# A minibinder against a Blastopirellula head decoration protein

The target was a head decoration protein from Blastopirellula, and the starting design was a 67-residue minibinder. Every structure and outcome described here came from computation, and no affinity was measured.

Target sequence: MSYYDAVKDNWRAFGDIEEVAYADAAGETSGVKARVIEPDEKSLAKVDGLAALPGAYATLVLWDATLAGKKPVGGGVITQFDGTKWTVQAVQGAQWNTQWRCLCIRHRA

Starting binder: DYKRRLRRAYEKYKRRLRRLRERGGSESEEEVLMIALFLEAKRIGKKNGLEYVVFPDEDDIFVMPFN

Computed backbone of the complex, before any changes:
Amino acid sequence: MSYYDAVKDNWRAFGDIEEVAYADAAGETSGVKARVIEPDEKSLAKVDGLAALPGAYATLVLWDATLAGKKPVGGGVITQFDGTKWTVQAVQGAQWNTQWRCLCIRHRA
Amino acid sequence: DYKRRLRRAYEKYKRRLRRLRERGGSESEEEVLMIALFLEAKRIGKKNGLEYVVFPDEDDIFVMPFN
């Protein structure tokens, strides 16, 4: 058993999982399991140059096994159930590439 | 030379993240470190005419489109 196989479904252990849609030039897939991690205002204020960014950035962690074979790329768009959209700015693999940590910027409504 | 600056920025991020985790830092504090890395890498990349960066020789892949 690979480490990937051991952890690929561990989104089931989190209490704050959402379902999102992911889209890029190659197409769209829905039913993607995700966590949304937004920095709080106090943490942003501690770092020079970041105090004006509340609400603009979040990391959306997408589970690879739920992406239907897609890999997140810069310029990809993630849509939450309430219609909120995020553009992927950076992607970091985690947990033997079972998770894609996507640093995203929020679309203005 | 910009590749070396980018690598140093990423290594600095990794050291800060390790130290933050050792002292029990929050997910919010970790997110701030990633944002700081992104903005630094964006500054370096734009100055050198790059549309994106990928950190070489890493298990993780950072792709940062500068649009």
């Amino acid at each position: 058993m690979s480490y990937y196989d051991a952890v690929k479904d561990n989104w089931r252990a989190f209490g704050d999982i959402e379902e999102v849609a992911y889209a890029d030039a190659a197409g769209e897939t829905s039913g993607v399991k995700a966590r949304v991690i937004e920095p709080d205002e106090k943490s942003l204020a501690k770092v020079d140059g970041l105090a004006a960014l509340p609400g603009a950035y979040a990391t959306l962690v997408l589970w690879d096994a739920t992406l239907a074979g897609k890999k997140p790329v810069g310029g990809g768009v993630i849509t939450q159930f309430d219609g909120t959209k995020w553009t992927v700015q950076a992607v970091q693999g985690a947990q033997w590439n079972t998770q894609w940590r996507c640093l995203c910027i929020r679309h203005r409504a | 030379d910009y590749k070396r600056r980018l690598r140093r920025a990423y290594e600095k991020y990794k050291r800060r993240l390790r130290r933050l985790r050792e002292r029990g830092g929050s997910e919010s504090e970790e997110e701030v470190l990633m944002i700081a890395l992104f903005l630094e890498a964006k500054r370096i990349g734009k100055k050198n005419g790059l549309e994106y960066v990928v950190f070489p020789d890493e298990d993780d892949i950072f792709v940062m489109p500068f649009n």

The binder met the target mainly through helix 2. At its start, E27 formed a salt bridge with target R35, S28 hydrogen-bonded to target D40 and S43, and E31 to target T59. Further along, V32, M34, I35 and F38 lay against a largely nonpolar surface that included target L44, V47, L50, Y57 and L103. Binder strand 2 ran beside target Q89 to Q92, with a backbone hydrogen bond from F62 to target V91.

All substitutions were in the binder. Each mutant was built on and compared with the baseline, the best design up to that point.

## Helix 2 and strand 2

Mutant 1 combined E27L and I35M, which were expected to weaken the complex greatly. Leucine could not keep E27's salt bridge to target R35, and methionine put a more flexible chain where I35 had rested on target L50 and Y57. The mutant could not be placed reliably, so its new contacts were unknown.

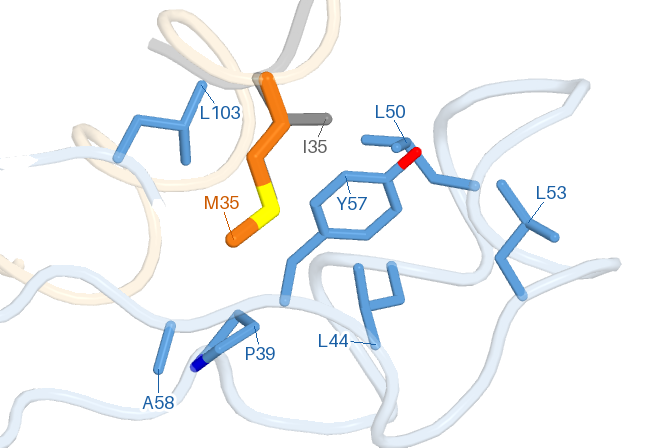
I35M near target L50 and Y57, with the old side chain gray, the new one orange and target residues blue. Throughout, dashed lines are the polar contacts of just the one model drawn; the discussion ignores those that don't recur across predictions.

Mutant 2 carried I35N and D60N, and according to the prediction it held the target far less well. Its position was also uncertain. D60 had only grazed target Q92 to A94, so the likelier cause was a polar amide in the nonpolar site of I35, though the pair was not separated.

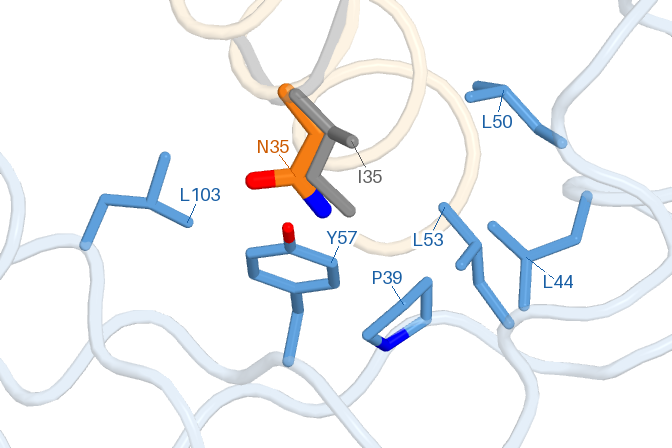
I35N, overlaid on the earlier pose, near target L44, L50 and Y57.

Mutant 3 introduced S28N, E31K and N67Q, which the model suggested would sharply diminish binding. No dependable arrangement emerged. N67 had made no lasting contact, whereas S28 and E31 had hydrogen-bonded to the target. A larger residue at 28 or a reversed charge at 31 could have disrupted those bonds.

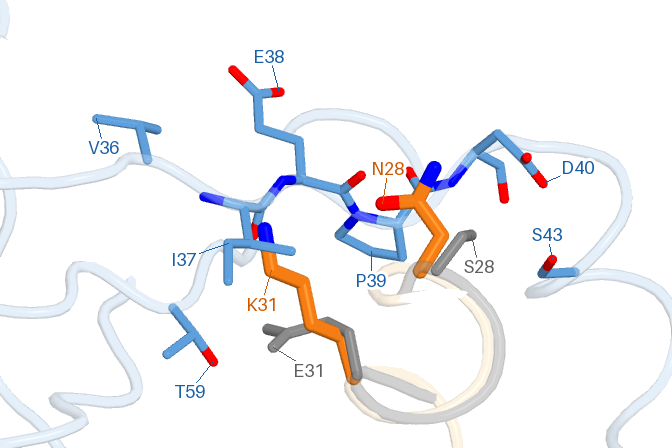
E31K and S28N, overlaid on the earlier pose, near target P39, D40, S43 and T59.

Mutant 4, with E27F, I61L and F62N, was expected to form a much weaker complex. It gave up the acid facing target R35 and the ring lying on target V91 and Q92, while I61 had been marginal. Either loss might have mattered, but the modelled pose was too doubtful to tell.

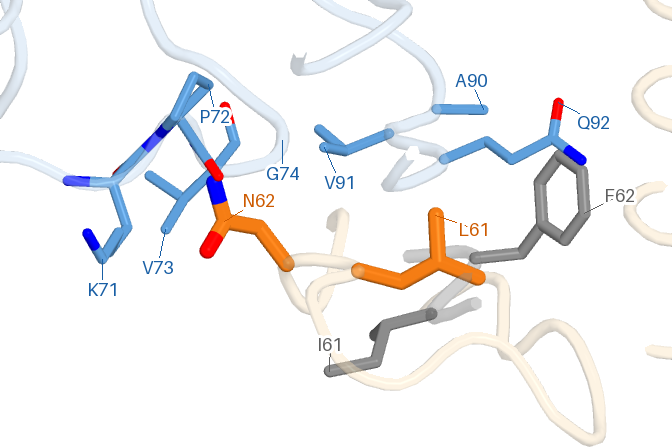
F62N and I61L, overlaid on the earlier pose, near target A90, V91 and Q92.

Mutant 5 carried E31Y, V63F and M64W, predicted to make the binder worse at holding the target. All were bulky aromatics, placed where the old residues had met target T59 and the Q89 to V91 stretch. Crowding was plausible, although there was no trustworthy pose to show it.

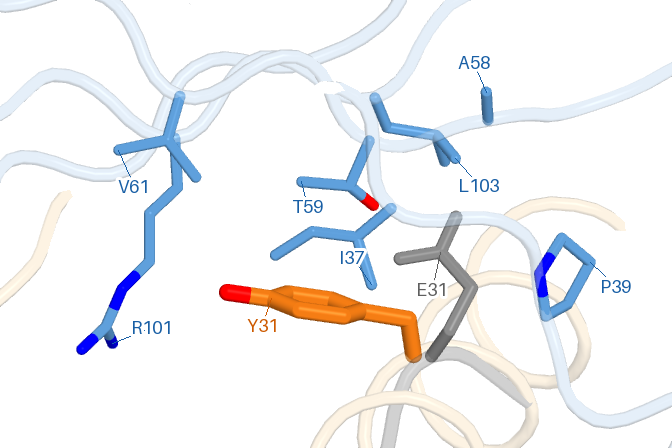
E31Y near target P39, A58 and T59.

Mutant 6 paired V32H with M34Q, and from what the model said, binding likely fell steeply. V32 had nestled against target S43, L44 and V47, and M34 against target L103. Polar replacements probably suited these surfaces poorly, but again the binder's placement was unresolved.

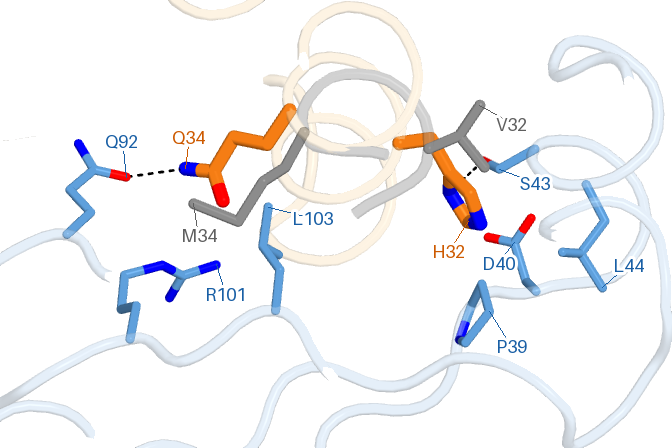
V32H and M34Q near target S43, L44 and L103.

Mutant 7 had E31T alone, which was expected to strengthen the complex greatly. Threonine kept contact with target P39 and a hydrogen bond to target T59, giving up glutamate's bond to that residue's backbone. Elsewhere, binder E27 gained a salt bridge to target R101, and binder I35 reached target L103. A short, uncharged side chain probably let the helix settle without burying a carboxylate. This mutant became the baseline.

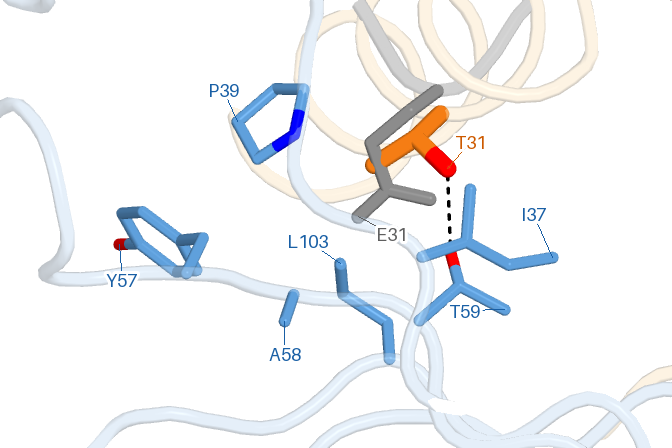
E31T near target P39, A58 and T59.

## The loop, the strands and the neighboring helices

Mutant 8 carried I61D, and according to the prediction it held the target about as well as the baseline. Aspartate lost isoleucine's faint contact with target V91 and Q92, and the binder shifted. Binder Y10 gained a hydrogen bond to target Q92 and binder Y52 met target G74, but binder E27 lost target R101, which now had the like-charged binder R21 nearby. These changes may have cancelled out, and I61D was not kept.

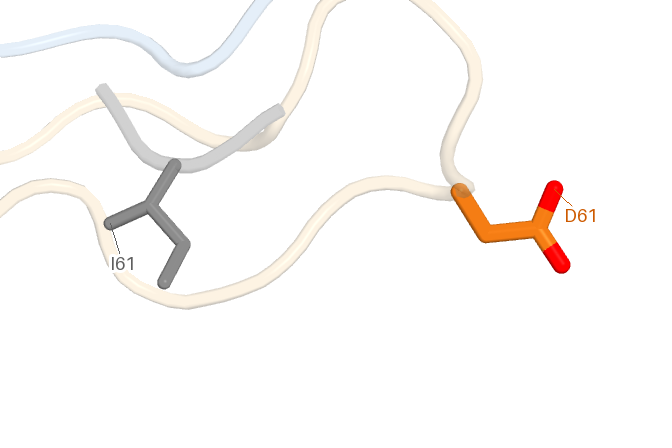
I61D, with the old binder overlaid on the new pose and no target residue near enough to draw.

Mutant 9 combined Y52S and F62I, which the model suggested would enhance binding. Position 52 had no lasting target contact before or after, and I62 only brushed target Q89 to V91, where F62 had rested on V91. The contacts did not explain the gain. Both substitutions joined the baseline.

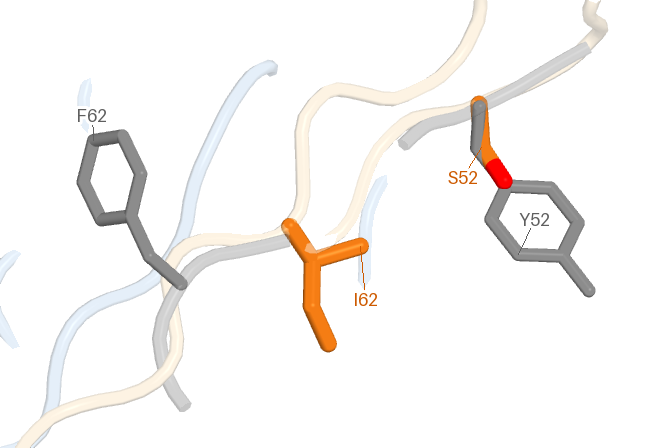
F62I and Y52S, with the old binder overlaid on the new pose and no target residue near enough to draw.

Mutant 10 introduced Y13N, E29Q and M34E, expected to weaken the complex. Position 13 lost a slight touch on target Q92, and position 29 stayed against target D40. E34 left target L103 for a hydrogen bond to target T59 and a salt bridge to target R101, while binder E27 lost its own bridge to R101. The new acid may simply have taken over an existing partner at the cost of nonpolar packing.

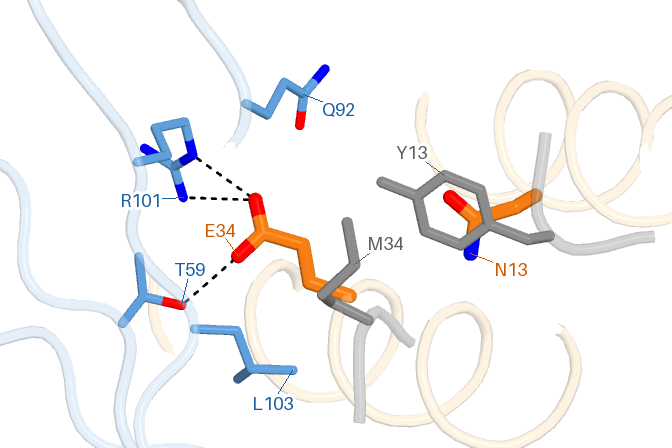
M34E and Y13N near target T59, Q92, R101 and L103.

Mutant 11, with D59E and D60E, was predicted to be no better or worse at holding the target. Position 59 lost its contact with target Q92, and position 60 still only skimmed target Q92 and G93. The longer acids found no new partner, and the baseline stood.

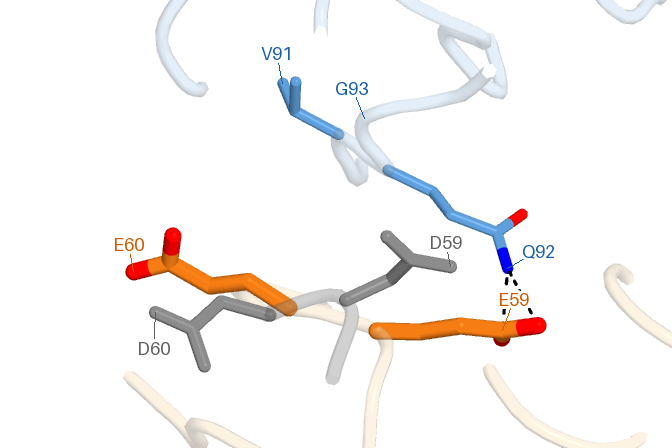
D60E and D59E near target V91, Q92 and G93.

Mutant 12 carried T31Q and I61T, which, from what the model said, likely diminished binding. Q31 kept the hydrogen bond to target T59 and added one to the backbone of target A58, but binder M34 came away from target L103. T61 remained peripheral. The longer residue at 31 may have propped the helix off the surface, a reminder that an added hydrogen bond need not help.

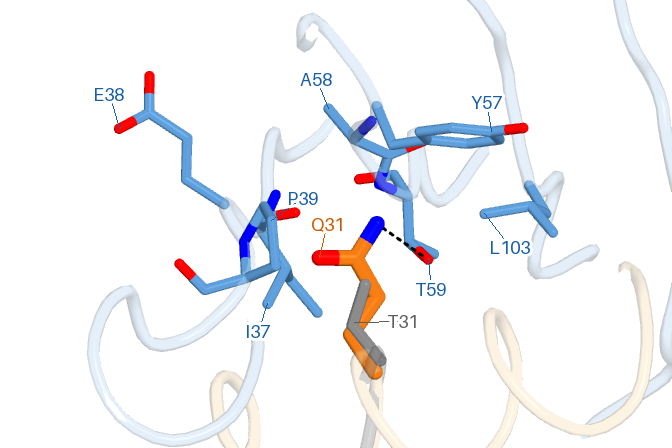
T31Q near target P39, A58, T59 and L103.

Mutant 13 combined A36V, D60E and I61T, and was expected to strengthen the complex. V36 reached target V47, with which alanine had made no steady contact. The loop, previously a glancing contact, now engaged: E60 lay against target Q92 with a backbone hydrogen bond, and T61 paired backbone to backbone with target G93. Binder T31 also met target A58. D60E and I61T had each appeared before without a gain, so the credit could not be assigned to any one substitution. All three entered the baseline.

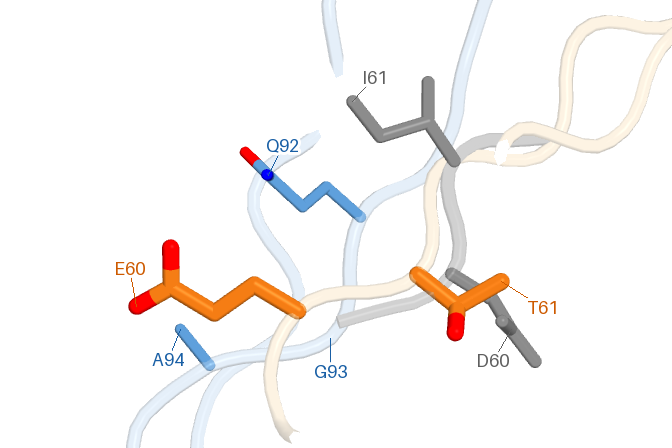
D60E and I61T near target Q92, G93 and A94, with the old binder overlaid on the new pose.

## Along helix 2 and its surroundings

Mutant 14 had only L39I, and according to the prediction it held the target about equally well. Leucine had grazed target L53, P54 and Y57, whereas isoleucine sat against target L50 and L53. This edge of the nonpolar patch apparently accepted either shape, and L39 was retained.

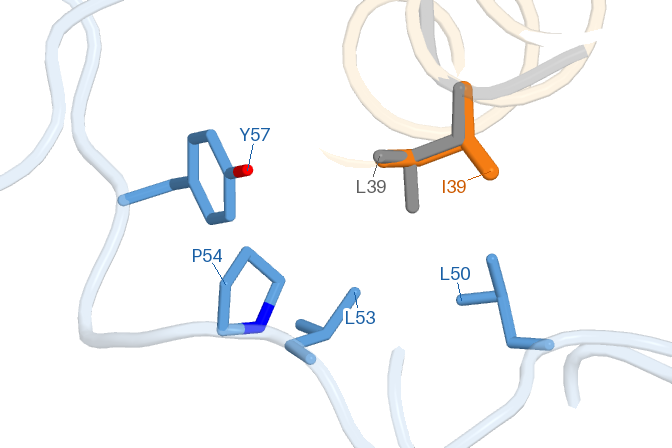
L39I near target L50, L53, P54 and Y57.

Mutant 15 paired L17V with D59E, which the model suggested would diminish binding. Position 17 had no steady target contact either way, and position 59 lost faint contacts with target G93, A94 and N97. Binder T31 left target A58, and binder E60 exchanged its backbone hydrogen bond to target Q92 for a side-chain one. Since D59E had been tolerated in mutant 11, an indirect effect of L17V was possible, though the baseline had also changed.

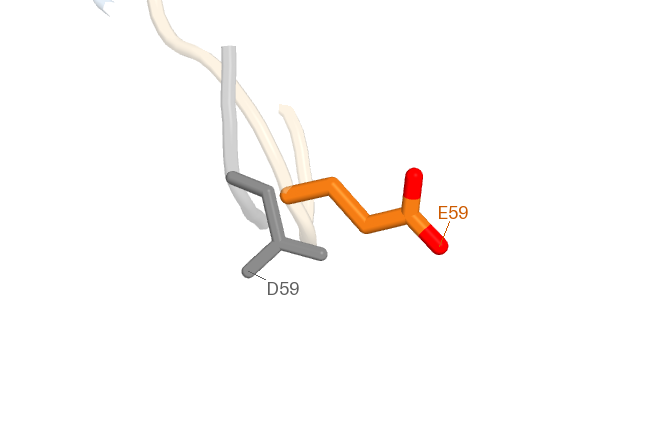
D59E, with no target residue near enough to draw.

Mutant 16 carried M34N, D59I and I62A, expected to weaken the complex greatly. N34 hardly reached target L103, A62 lost isoleucine's contact with target Q92, and I59 found no partner. Binder S28 also rearranged its hydrogen bonds around target D40. The shorter side chains probably left both helix and strand underpacked. This was another polar replacement of M34 in a poorer design, although none was tested alone.

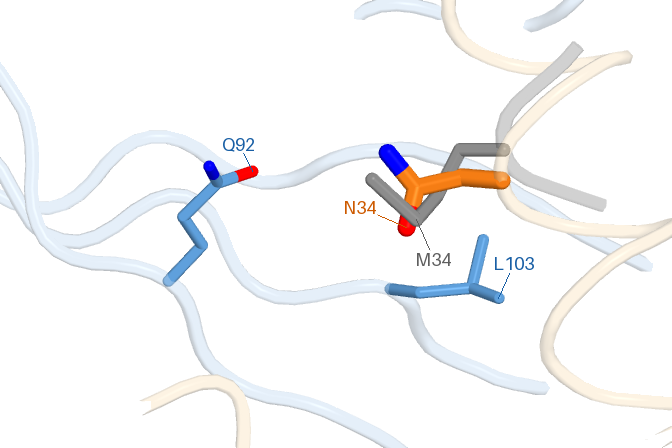
M34N near target Q92 and L103.

Mutant 17 introduced T31F, I35Y and F38Y, predicted to make the binder far worse at holding the target. F31 spread over target P39, L44, Y57, A58 and L103 but could not hydrogen-bond to target T59. Y35 traded target P39 for L50 and L103, and Y38 gained a hydrogen bond to target Q89 while leaving target Y57. Binder S28 lost its backbone pairing with target D40. The added bulk probably unseated the helix despite the new contacts.

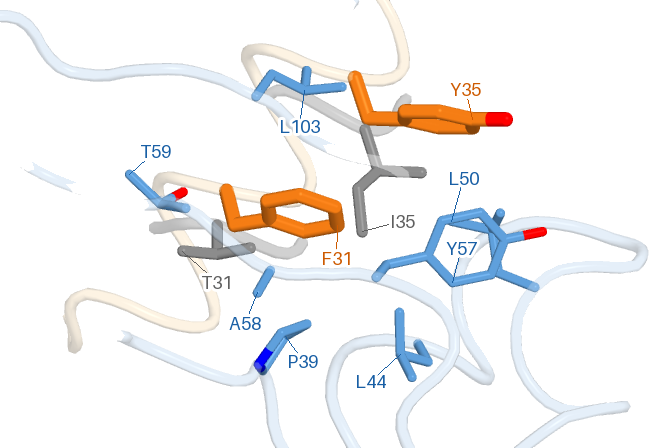
T31F and I35Y near target P39, Y57, T59 and L103.

Mutant 18 had E27K alone, and from what the model said, it likely diminished binding. Lysine still lay on target I37, but the salt bridges to target R35 and R101 were gone. Both K27 and binder R21 now sat near the like-charged R101, and the hydrogen bonds of binder S28 shifted. This was the clearest evidence that the target's arginines favored an acid here.

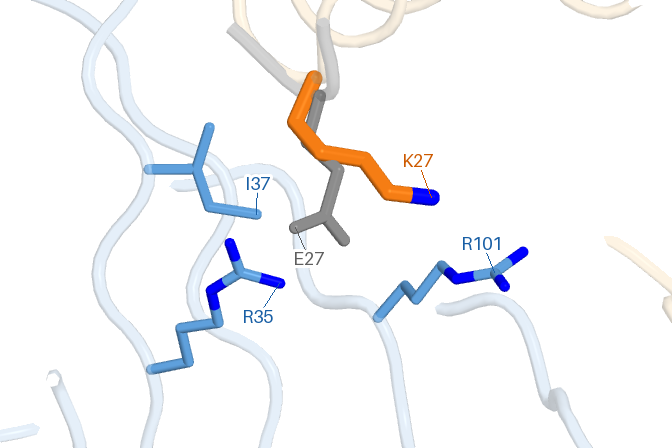
E27K near target R35, I37 and R101.

Mutant 19 combined E27Q, T31E and E60D, and was expected to form a much weaker complex. Q27 offered a hydrogen bond to target R35 in place of the salt bridges, and D60 lost the backbone hydrogen bond to target Q92. E31 bonded to target T59 as in the starting design, while binder M34 lost target L103. The result agreed with mutants 7 and 18, without isolating any substitution.

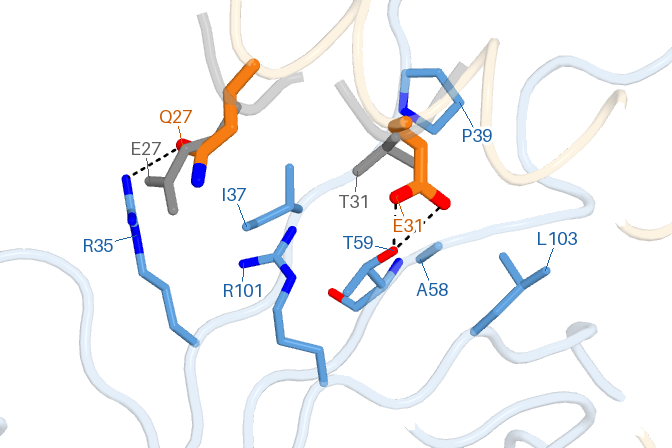
T31E and E27Q near target R35, P39, T59 and R101.

## The interface as a whole

The best design was mutant 13, carrying E31T, A36V, Y52S, D60E, I61T and F62I. It was predicted to bind far better than the start, with a confidently modelled interface.

Final binder: DYKRRLRRAYEKYKRRLRRLRERGGSESEETVLMIVLFLEAKRIGKKNGLESVVFPDEDETIVMPFN

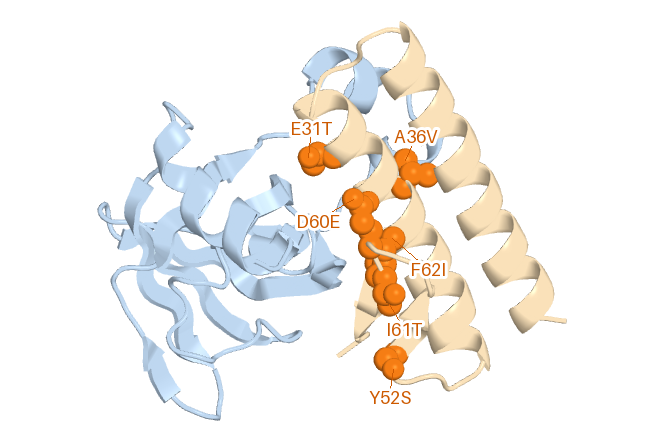
The final complex, with the target pale blue, the binder pale orange and side chains that differ from the start as orange spheres.

The predictions favored an acid at binder position 27, facing target R35 and R101, and a small hydroxyl-bearing threonine at 31, between target P39 and T59. These were the preferences best supported by single substitutions. Serine at 28, hydrogen-bonding around target E38 and D40, also featured in the favored arrangement.

Beyond these, the predictions favored a nonpolar helix face: V32 on target L44, M34 on target L103, I35 and F38 on target Y57, and V36 on target V47, with leucine or isoleucine at 39. The binder's loop and strand 2 added backbone hydrogen bonds from E60, T61 and V63 to target Q92, G93 and V91, supported by nonpolar I62, M64 and P65.

The changes to avoid, on these predictions, were loss of the negative charge at 27, long or bulky residues at 31, polar residues at 32, 34 or 35, and asparagine or alanine at 62. Most of these warnings came from combined substitutions, so they were less certain for any single position.